Scientist: What surface does this nanobody cover on its target, a DUF1488 domain-containing protein from Methylobacteriaceae?

Colleague: It covers one side of a helix and the neighbouring strands, where hydrophobic side chains mix with charged ones. The structures and binding effects may be plausible, but all are computed and none is measured.

Scientist: The target sequence is: MSETIQDDFARYTFTVYPPPVPGLPWLSVCIGPDGYVLDSEAFATQAEAMTVTQKAQEVLLASIVRKCRRPADALMH

The starting nanobody is: QVQLVESGGGLVQPGGSLRLSCVDSRSIDRLHLMNWYRQAPGKERELVAALLNVGDTNYADSVKGRFTISRDNAKNTVYLQMRDLKPEDTAVYYCNLVILLSTDPDPWGQGTQVTVSS

Folding the sequences together gives this model.
């Protein structure tokens, strides 16, 4: 992973919070580069929260990779 | 029910312009990655343009400088403005509007045909 891609991805924060009390859901939060919440969602289980959060990170990384690469640049590297 | 509808395609001569629209029944405030893809006959679907909610854009090299992705939150609509169209832009165009932390599958519409020929 190039430094530019890693730097851009590191500007986003994903955190999974456990329920504050029994009966409440797990919460995943993504904070964007401007410091505001970009997305949040509640999940019934930790496993679902972790799986969806990992998928979201992969989707975001793929978008950042496309931003940083061109076909001509890819051929040169 | 989530419904996503693309429109604005058509037949246009080389050098012409079209603006594609994508309307989604969900609130666009939660739609954090907005994509346009295209698929020509016999080819795989390819990403054409992407817009993150915070304004970052990404374009395929073949369309940079000619296509612009944008949104209008008041109309709950995402646009692809296409200028200087070329025959190789001929394809069915699909939008894809992503909520990053959703458990639900993101919808795909039927697409809108763009045909560029003399």
């Amino acid at each position: 992973m190039s430094e530019t891609i890693q730097d851009d991805f590191a500007r986003y924060t994903f955190t999974v919070y456990p329920p504050p009390v029994p009966g409440l859901p797990w919460l995943s939060v993504c904070i964007g580069p401007d410091g505001y919440v970009l997305d949040s969602e509640a999940f019934a289980t930790q496993a679902e929260a972790m799986t969806v959060t990992q998928k979201a990170q992969e989707v975001l990384l793929a978008s950042i990779v496309r931003k940083c690469r061109r076909p001509a640049d890819a051929l040169m590297h | 029910q989530v419904q996503l509808v693309e429109s604005g395609g058509g037949l246009v001569q080389p050098g012409g312009s079209l603006r594609l629209s994508c309307v989604d029944s969900r609130s666009i405030d939660r739609l954090h990655l907005m994509n346009w893809y295209r698929q020509a006959p016999g080819k795989e679907r390819e990403l054409v343009a992407a817009l993150l909610n915070v304004g970052d854009t990404n374009y395929a090299d073949s369309v940079k400088g000619r296509f612009t992705i944008s949104r209008d939150n008041a109309k709950n609509t995402v646009y692809l403005q296409m200028r200087d169209l070329k025959p190789e832009d001929t394809a069915v165009y699909y939008c894809n509007l992503v909520i990053l932390l959703s458990t639900d599958p993101d919808p795909w519409g039927q697409g809108t045909q763009v045909t560029v020929s003399s």

Both chains are numbered sequentially, without antibody numbering. What does P105E do? Binder Pro105, in CDR3, has no stable target contact.

Colleague: It is predicted to be neutral. Glutamate finds no partner either, which probably explains why. The starting sequence remains the working design.

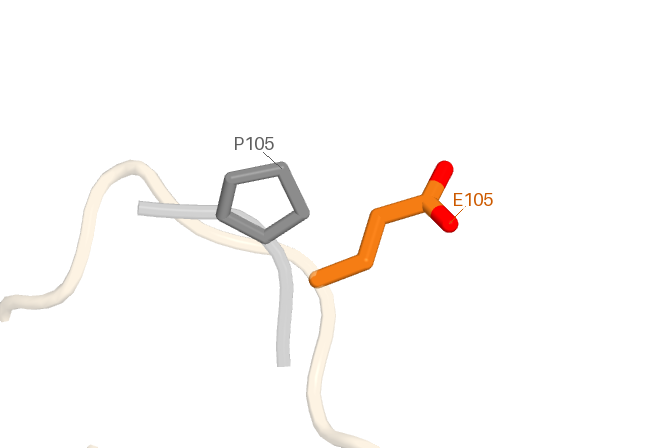
P105E, with the old side chain gray and the new one orange; target residues, blue in these close-ups, are too distant to appear here. Throughout, dashed lines are the polar contacts of just the one model drawn; a bond that most other predictions lack is treated as absent in the text.

Scientist: And S102F? Binder Ser102 only grazes target Val52.

Colleague: The modelled interaction gets stronger, and this mutant becomes the working design. Phenylalanine also just grazes Val52, but the binder shifts. Its Leu31 gains contact with target Cys30 and Asp39, including a backbone hydrogen bond to Asp39, while its Asp56 loses a salt bridge to target Lys67 and its Leu101 loses some strand contacts. The benefit seems indirect.

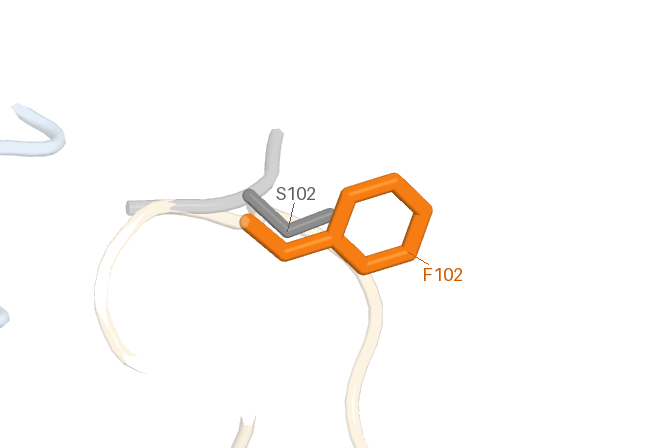
S102F, with no target residue near enough to show.

Scientist: What about A50Y in CDR2, where binder Ala50 makes no lasting contact?

Colleague: It comes out behind in the prediction. Tyrosine hydrogen-bonds to the backbone of target Ser63 and Ile64, but the binder moves and its Leu100 leaves target Ala56. Accommodating the ring may cost more than the new bonds repay.

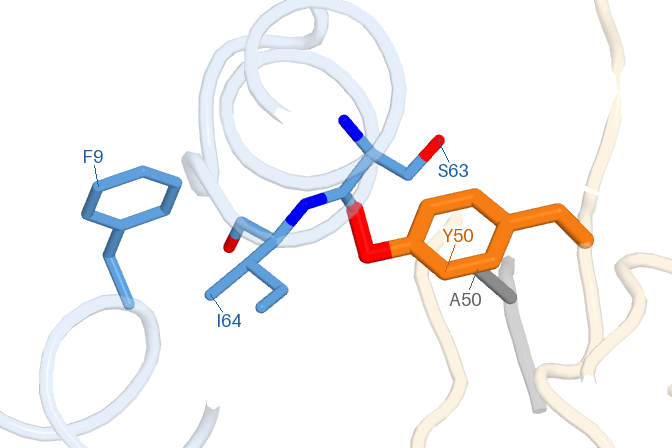
A50Y beside target Phe9, Ser63 and Ile64.

Scientist: Binder Arg30, in CDR1, forms salt bridges with target Asp39 and Glu41. How does R30P fare?

Colleague: It is predicted to be severely damaging, and no reliable binding arrangement emerges. Proline removes the positive charge facing that acidic strand and may also distort the loop.

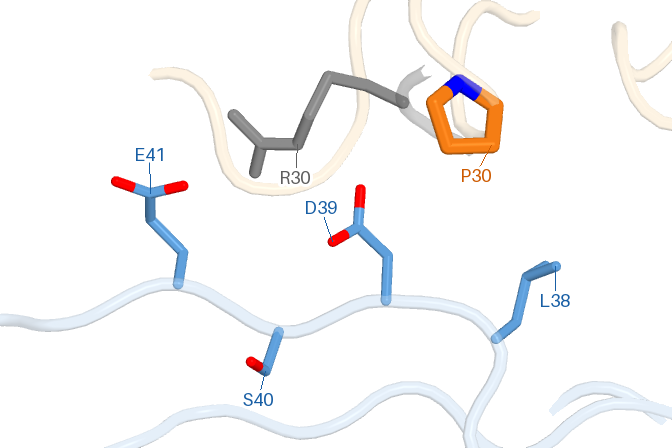
R30P with target Leu38, Asp39, Ser40 and Glu41.

Scientist: Binder Leu31 rests against target Cys30, Leu38 and Asp39. What happens with L31Y?

Colleague: The modelled interaction gets weaker. Tyrosine holds no steady contact, and as the binder shifts, its Arg30 loses both salt bridges. The ring is probably too bulky for the leucine's place.

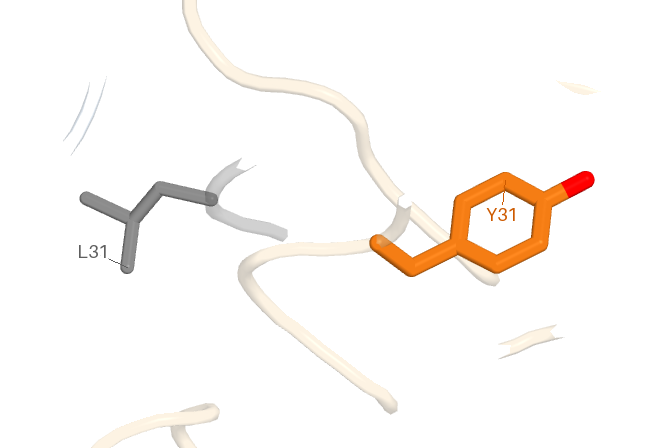
L31Y, with the earlier binder overlaid on the new pose and no target residue in range.

Scientist: Suppose R30Q/L31F changes both of those strand-facing residues?

Colleague: That is predicted to weaken binding. Neither new side chain engages the target, although binder His32 settles against target Leu38 and Asp39. Lost charge and added bulk could each contribute.

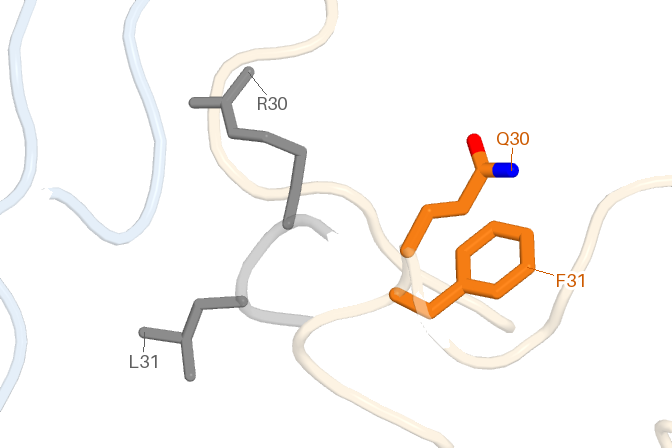
R30Q/L31F, with the earlier binder overlaid on the new pose and no target residue in range.

Scientist: Binder Asn35 has no consistent target contact. What does N35V do?

Colleague: It is predicted to be strongly deleterious, leaving the binder without a convincing placement. The contacts don't explain this.

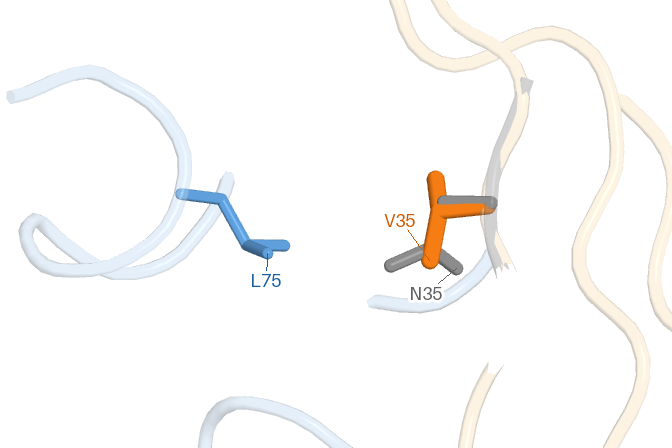
N35V overlaid on the earlier pose, near target Leu75.

Scientist: In the working design, binder Asp56 touches target Phe9 and hydrogen-bonds to Tyr12. What about D56Y?

Colleague: This mutant falls far behind in the prediction, and its docking is uncertain. A large ring may not fit where the short carboxylate sits.

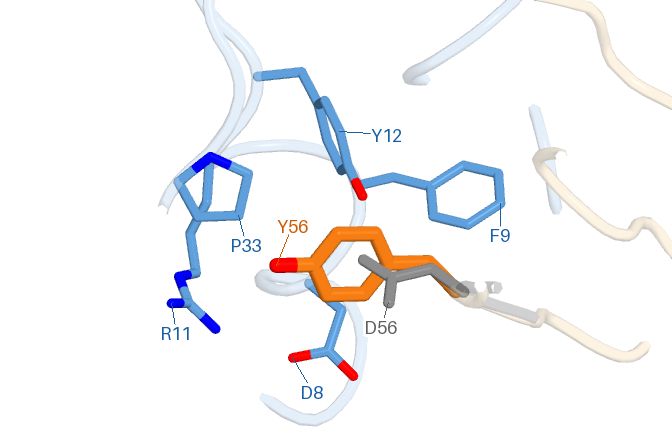
D56Y overlaid on the earlier pose, with target residues including Phe9 and Tyr12.

Scientist: And N35L, at the asparagine with no steady target partner?

Colleague: It is predicted to weaken binding greatly, with no dependable pose. Since valine and leucine behave alike, the polar asparagine may support the binder's own structure.

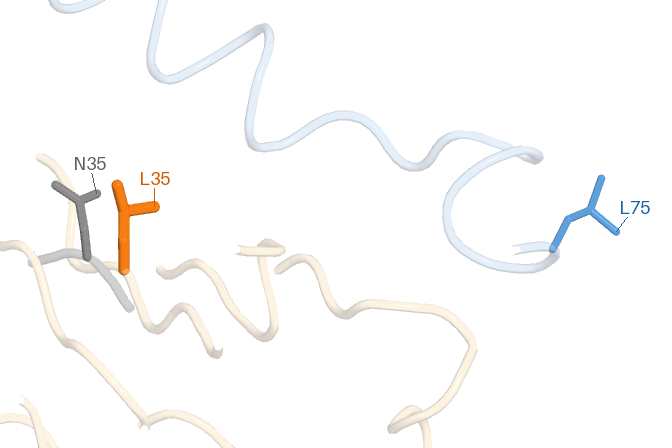
N35L near target Leu75.

Scientist: What of N96W/L100Y in CDR3? Binder Asn96 lacks a stable contact, while Leu100 lies against Ala56 and Val59 on the target helix.

Colleague: The pair is predicted to be very damaging. No clear complex forms in the model. Either large aromatic could crowd its surroundings, and their effects can't be separated.

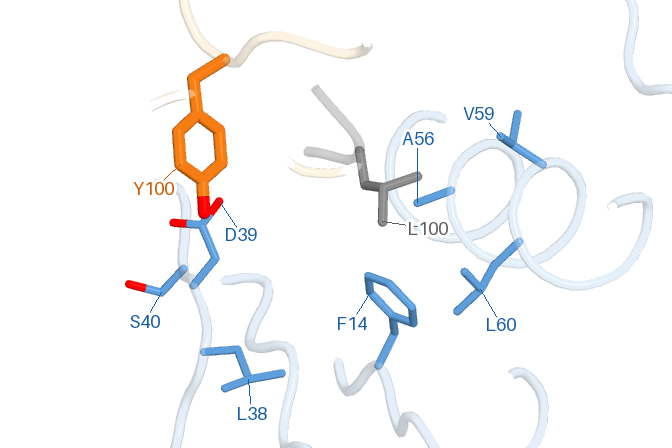
L100Y overlaid on the earlier pose, with target residues including Ala56, Val59 and Leu60.

Scientist: Binder His32 currently has no firm contact, and Phe102 only brushes target Val52. How does H32R/F102S do?

Colleague: The modelled interaction gets much stronger, making this the working design. Arg32 has no steady partner, and the restored Ser102 still just brushes Val52. The binder shifts, however: its Asp56 trades the hydrogen bond to target Tyr12 for the Lys67 salt bridge, and its framework Leu47 meets target Arg66. Extra positive charge might suit the acidic strand at a distance, but no direct arginine contact explains the gain.

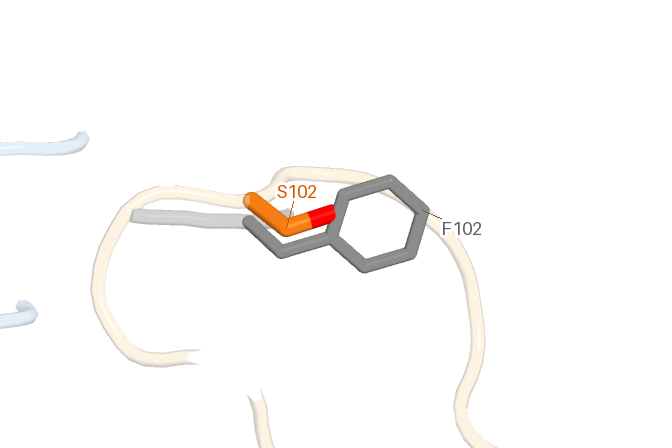
F102S, with no target residue close enough to draw.

Scientist: What about I99L/S102F? Binder Ile99 and Ser102 lightly touch target Asp39 and Val52, respectively.

Colleague: It comes out far behind in the prediction, without a trustworthy pose. Phe102 is favorable in the earlier background, so the cause may be the loss of isoleucine's branched shape, a poor match between Phe102 and Arg32, or both.

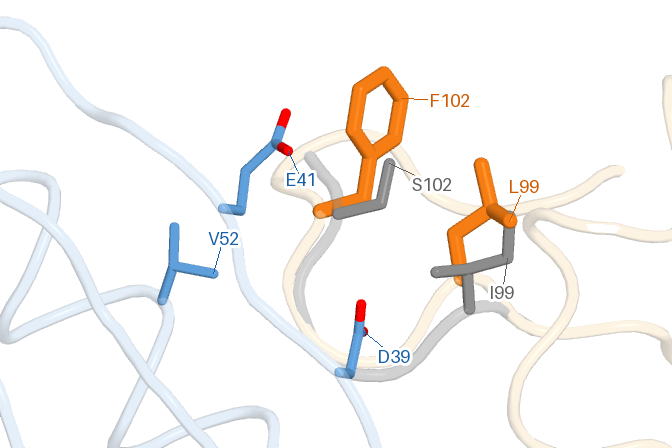
I99L/S102F with target Asp39, Glu41 and Val52.

Scientist: Binder Leu101 nestles among target Phe14, Ser28, Asp39 and Ser40, while Ser102 skims Val52. And L101G/S102A?

Colleague: That is predicted to be highly deleterious. The binder has no well-defined placement. Glycine probably empties a packing site and loosens the loop, though the alanine may contribute.

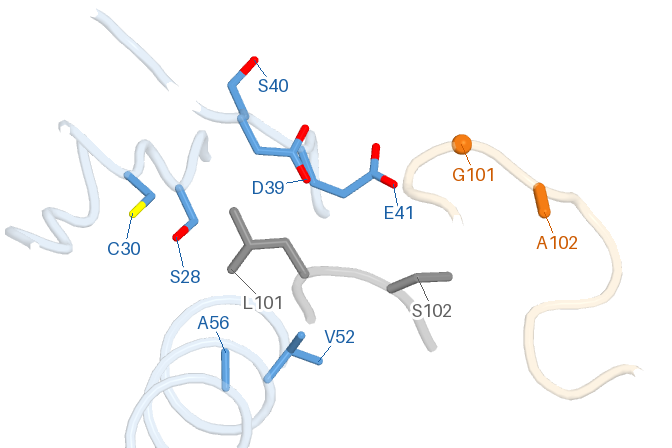
L101G/S102A overlaid on the earlier pose, with target residues including Ser28, Asp39, Ser40 and Val52.

Scientist: Binder Leu31 now contacts target Phe14, Cys30 and Asp39. What does L31Q do?

Colleague: The modelled interaction gets much weaker. Glutamine lies against target Leu38 instead, and the binder shifts. Together with the tyrosine result, this suggests that the site suits a nonpolar side chain of moderate size.

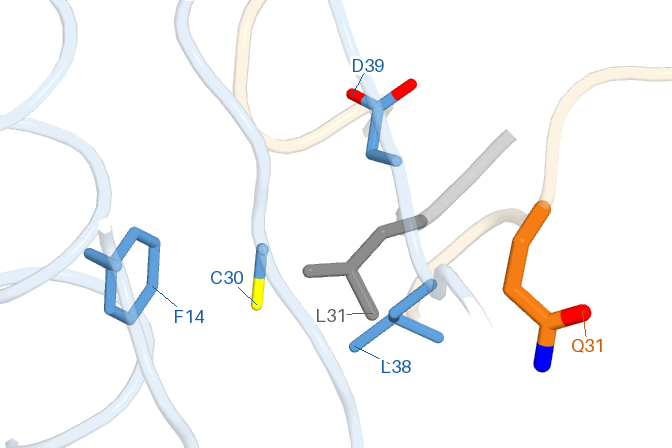
L31Q among target Phe14, Cys30, Leu38 and Asp39.

Scientist: In CDR2, binder Leu52 leans on target Leu60. How about L52F?

Colleague: It is predicted to weaken binding sharply. Phenylalanine keeps Leu60 and adds target Tyr12, but binder Leu47 and Asp56 lose their hold on target Arg66 and Lys67. The larger ring seems to push the binder away from that end of the helix.

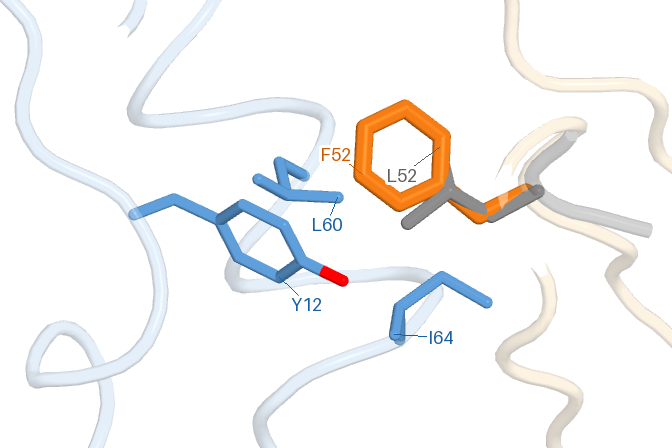
L52F beside target Tyr12, Leu60 and Ile64.

Scientist: And L52N/T57V, changing that leucine along with binder Thr57, which just reaches target Lys67?

Colleague: The prediction puts it far behind. Asn52 scarcely meets target Tyr12 and Leu60, Val57 has no stable contact, and the same Leu47 and Asp56 contacts disappear. Reduced hydrophobic packing is a plausible cause, but neither edit is isolated.

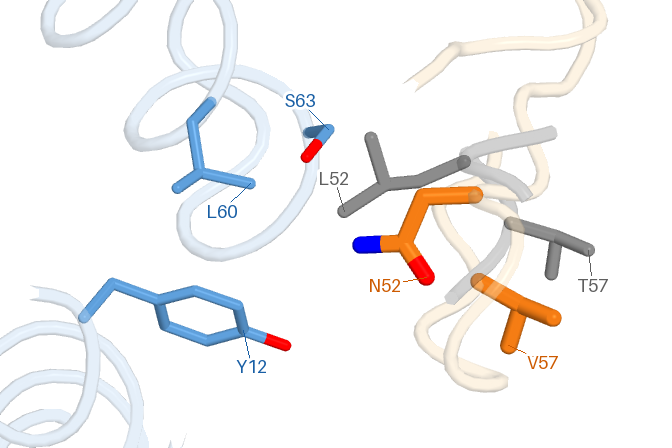
L52N/T57V with target Tyr12, Leu60 and Ser63.

Scientist: Binder Val54 sits against target Tyr12 and Leu38. What follows from V54F?

Colleague: It is predicted to be markedly damaging. Phenylalanine retains only Leu38, and binder Asn58 loses hydrogen bonds to target Ser63 and Arg66. The extra bulk probably displaces CDR2.

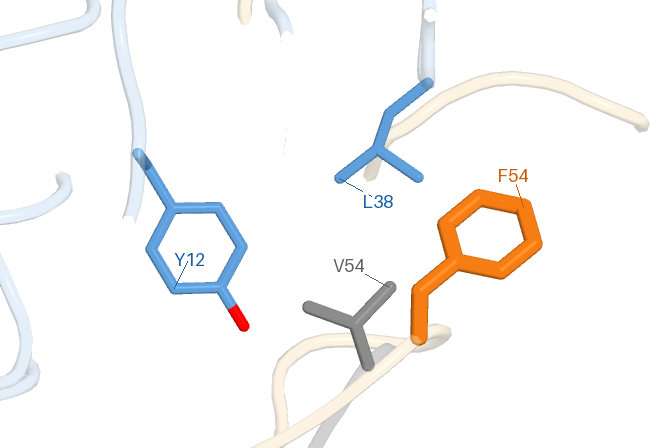
V54F next to target Tyr12 and Leu38.

Scientist: Besides making those hydrogen bonds, binder Asn58 lies along target Arg66 and Lys67. What about N58T?

Colleague: The modelled interaction gets weaker. Threonine still touches Arg66 but makes none of the hydrogen bonds, probably because it lacks the amide's reach and geometry.

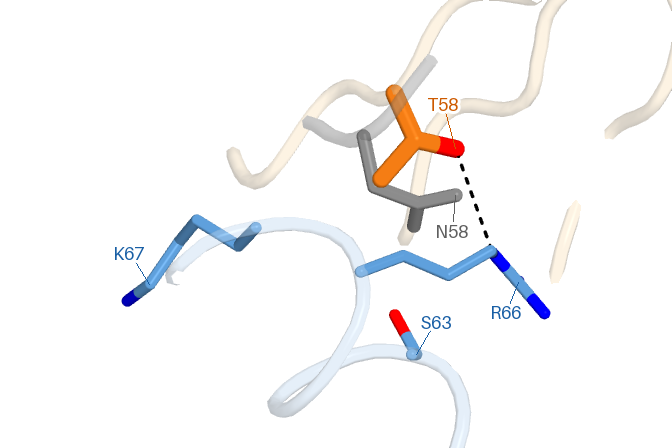
N58T with target Ser63, Arg66 and Lys67.

Scientist: How does R30N/L100I fare? Binder Arg30 pairs with target Asp39 and Glu41, and Leu100 covers target Ala56, Val59 and Leu60.

Colleague: It is predicted to weaken binding greatly. Asn30 offers only a hydrogen bond to Asp39, while Ile100 contacts target Phe14 and Ala56, leaving Val59 and Leu60. Both the lost salt bridges and the altered helix packing may matter.

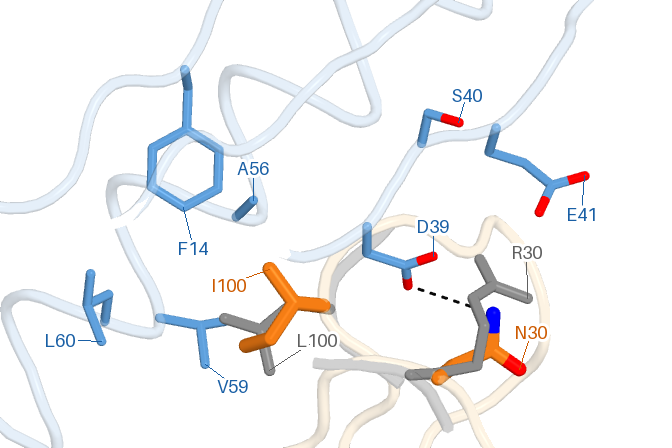
R30N/L100I with target residues including Phe14, Asp39, Glu41 and Ala56.

Scientist: Which design is best overall?

Colleague: The working design produced by H32R/F102S: QVQLVESGGGLVQPGGSLRLSCVDSRSIDRLRLMNWYRQAPGKERELVAALLNVGDTNYADSVKGRFTISRDNAKNTVYLQMRDLKPEDTAVYYCNLVILLSTDPDPWGQGTQVTVSS

Because F102S reverses S102F, it differs from the start only by H32R. That edit alone therefore puts it far ahead of the start in the prediction, although the modelled interface is only moderately certain.

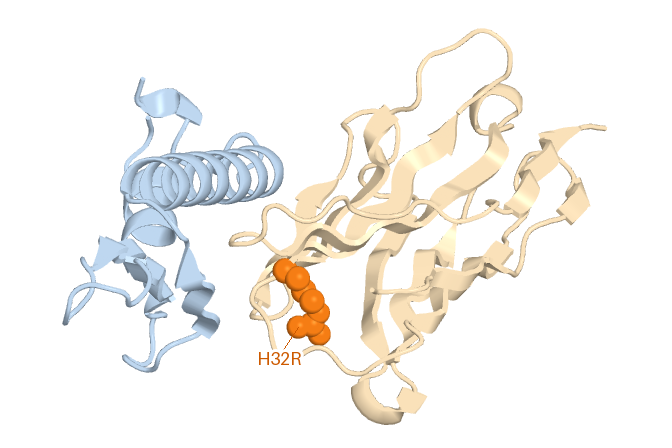
The final complex, with the target pale blue, the binder pale orange and the H32R side chain as orange spheres.

Scientist: So what does this target want from a binder?

Colleague: Along the strands, the predictions favor a positive Arg30 facing target Asp39 and Glu41, with binder Leu31 and Leu101 packed around target Phe14 and Asp39. They favor aliphatic side chains nearby too: binder Leu52 and Leu100 on the helix around target Leu60, and binder Val54 against target Tyr12 and Leu38. Farther along the helix, they prefer binder Asn58 bonding to target Ser63 and Arg66, and an acidic Asp56 opposite target Lys67.

They also favor Arg32 and Asn35 in the binder, though neither has a steady target contact. They argue against aromatic rings at binder positions 31, 50, 52, 54 and 56, a polar replacement for Leu31, and hydrophobic replacements for Asn35. A new local contact seems to be worth little if it pulls the binder away from its other anchors.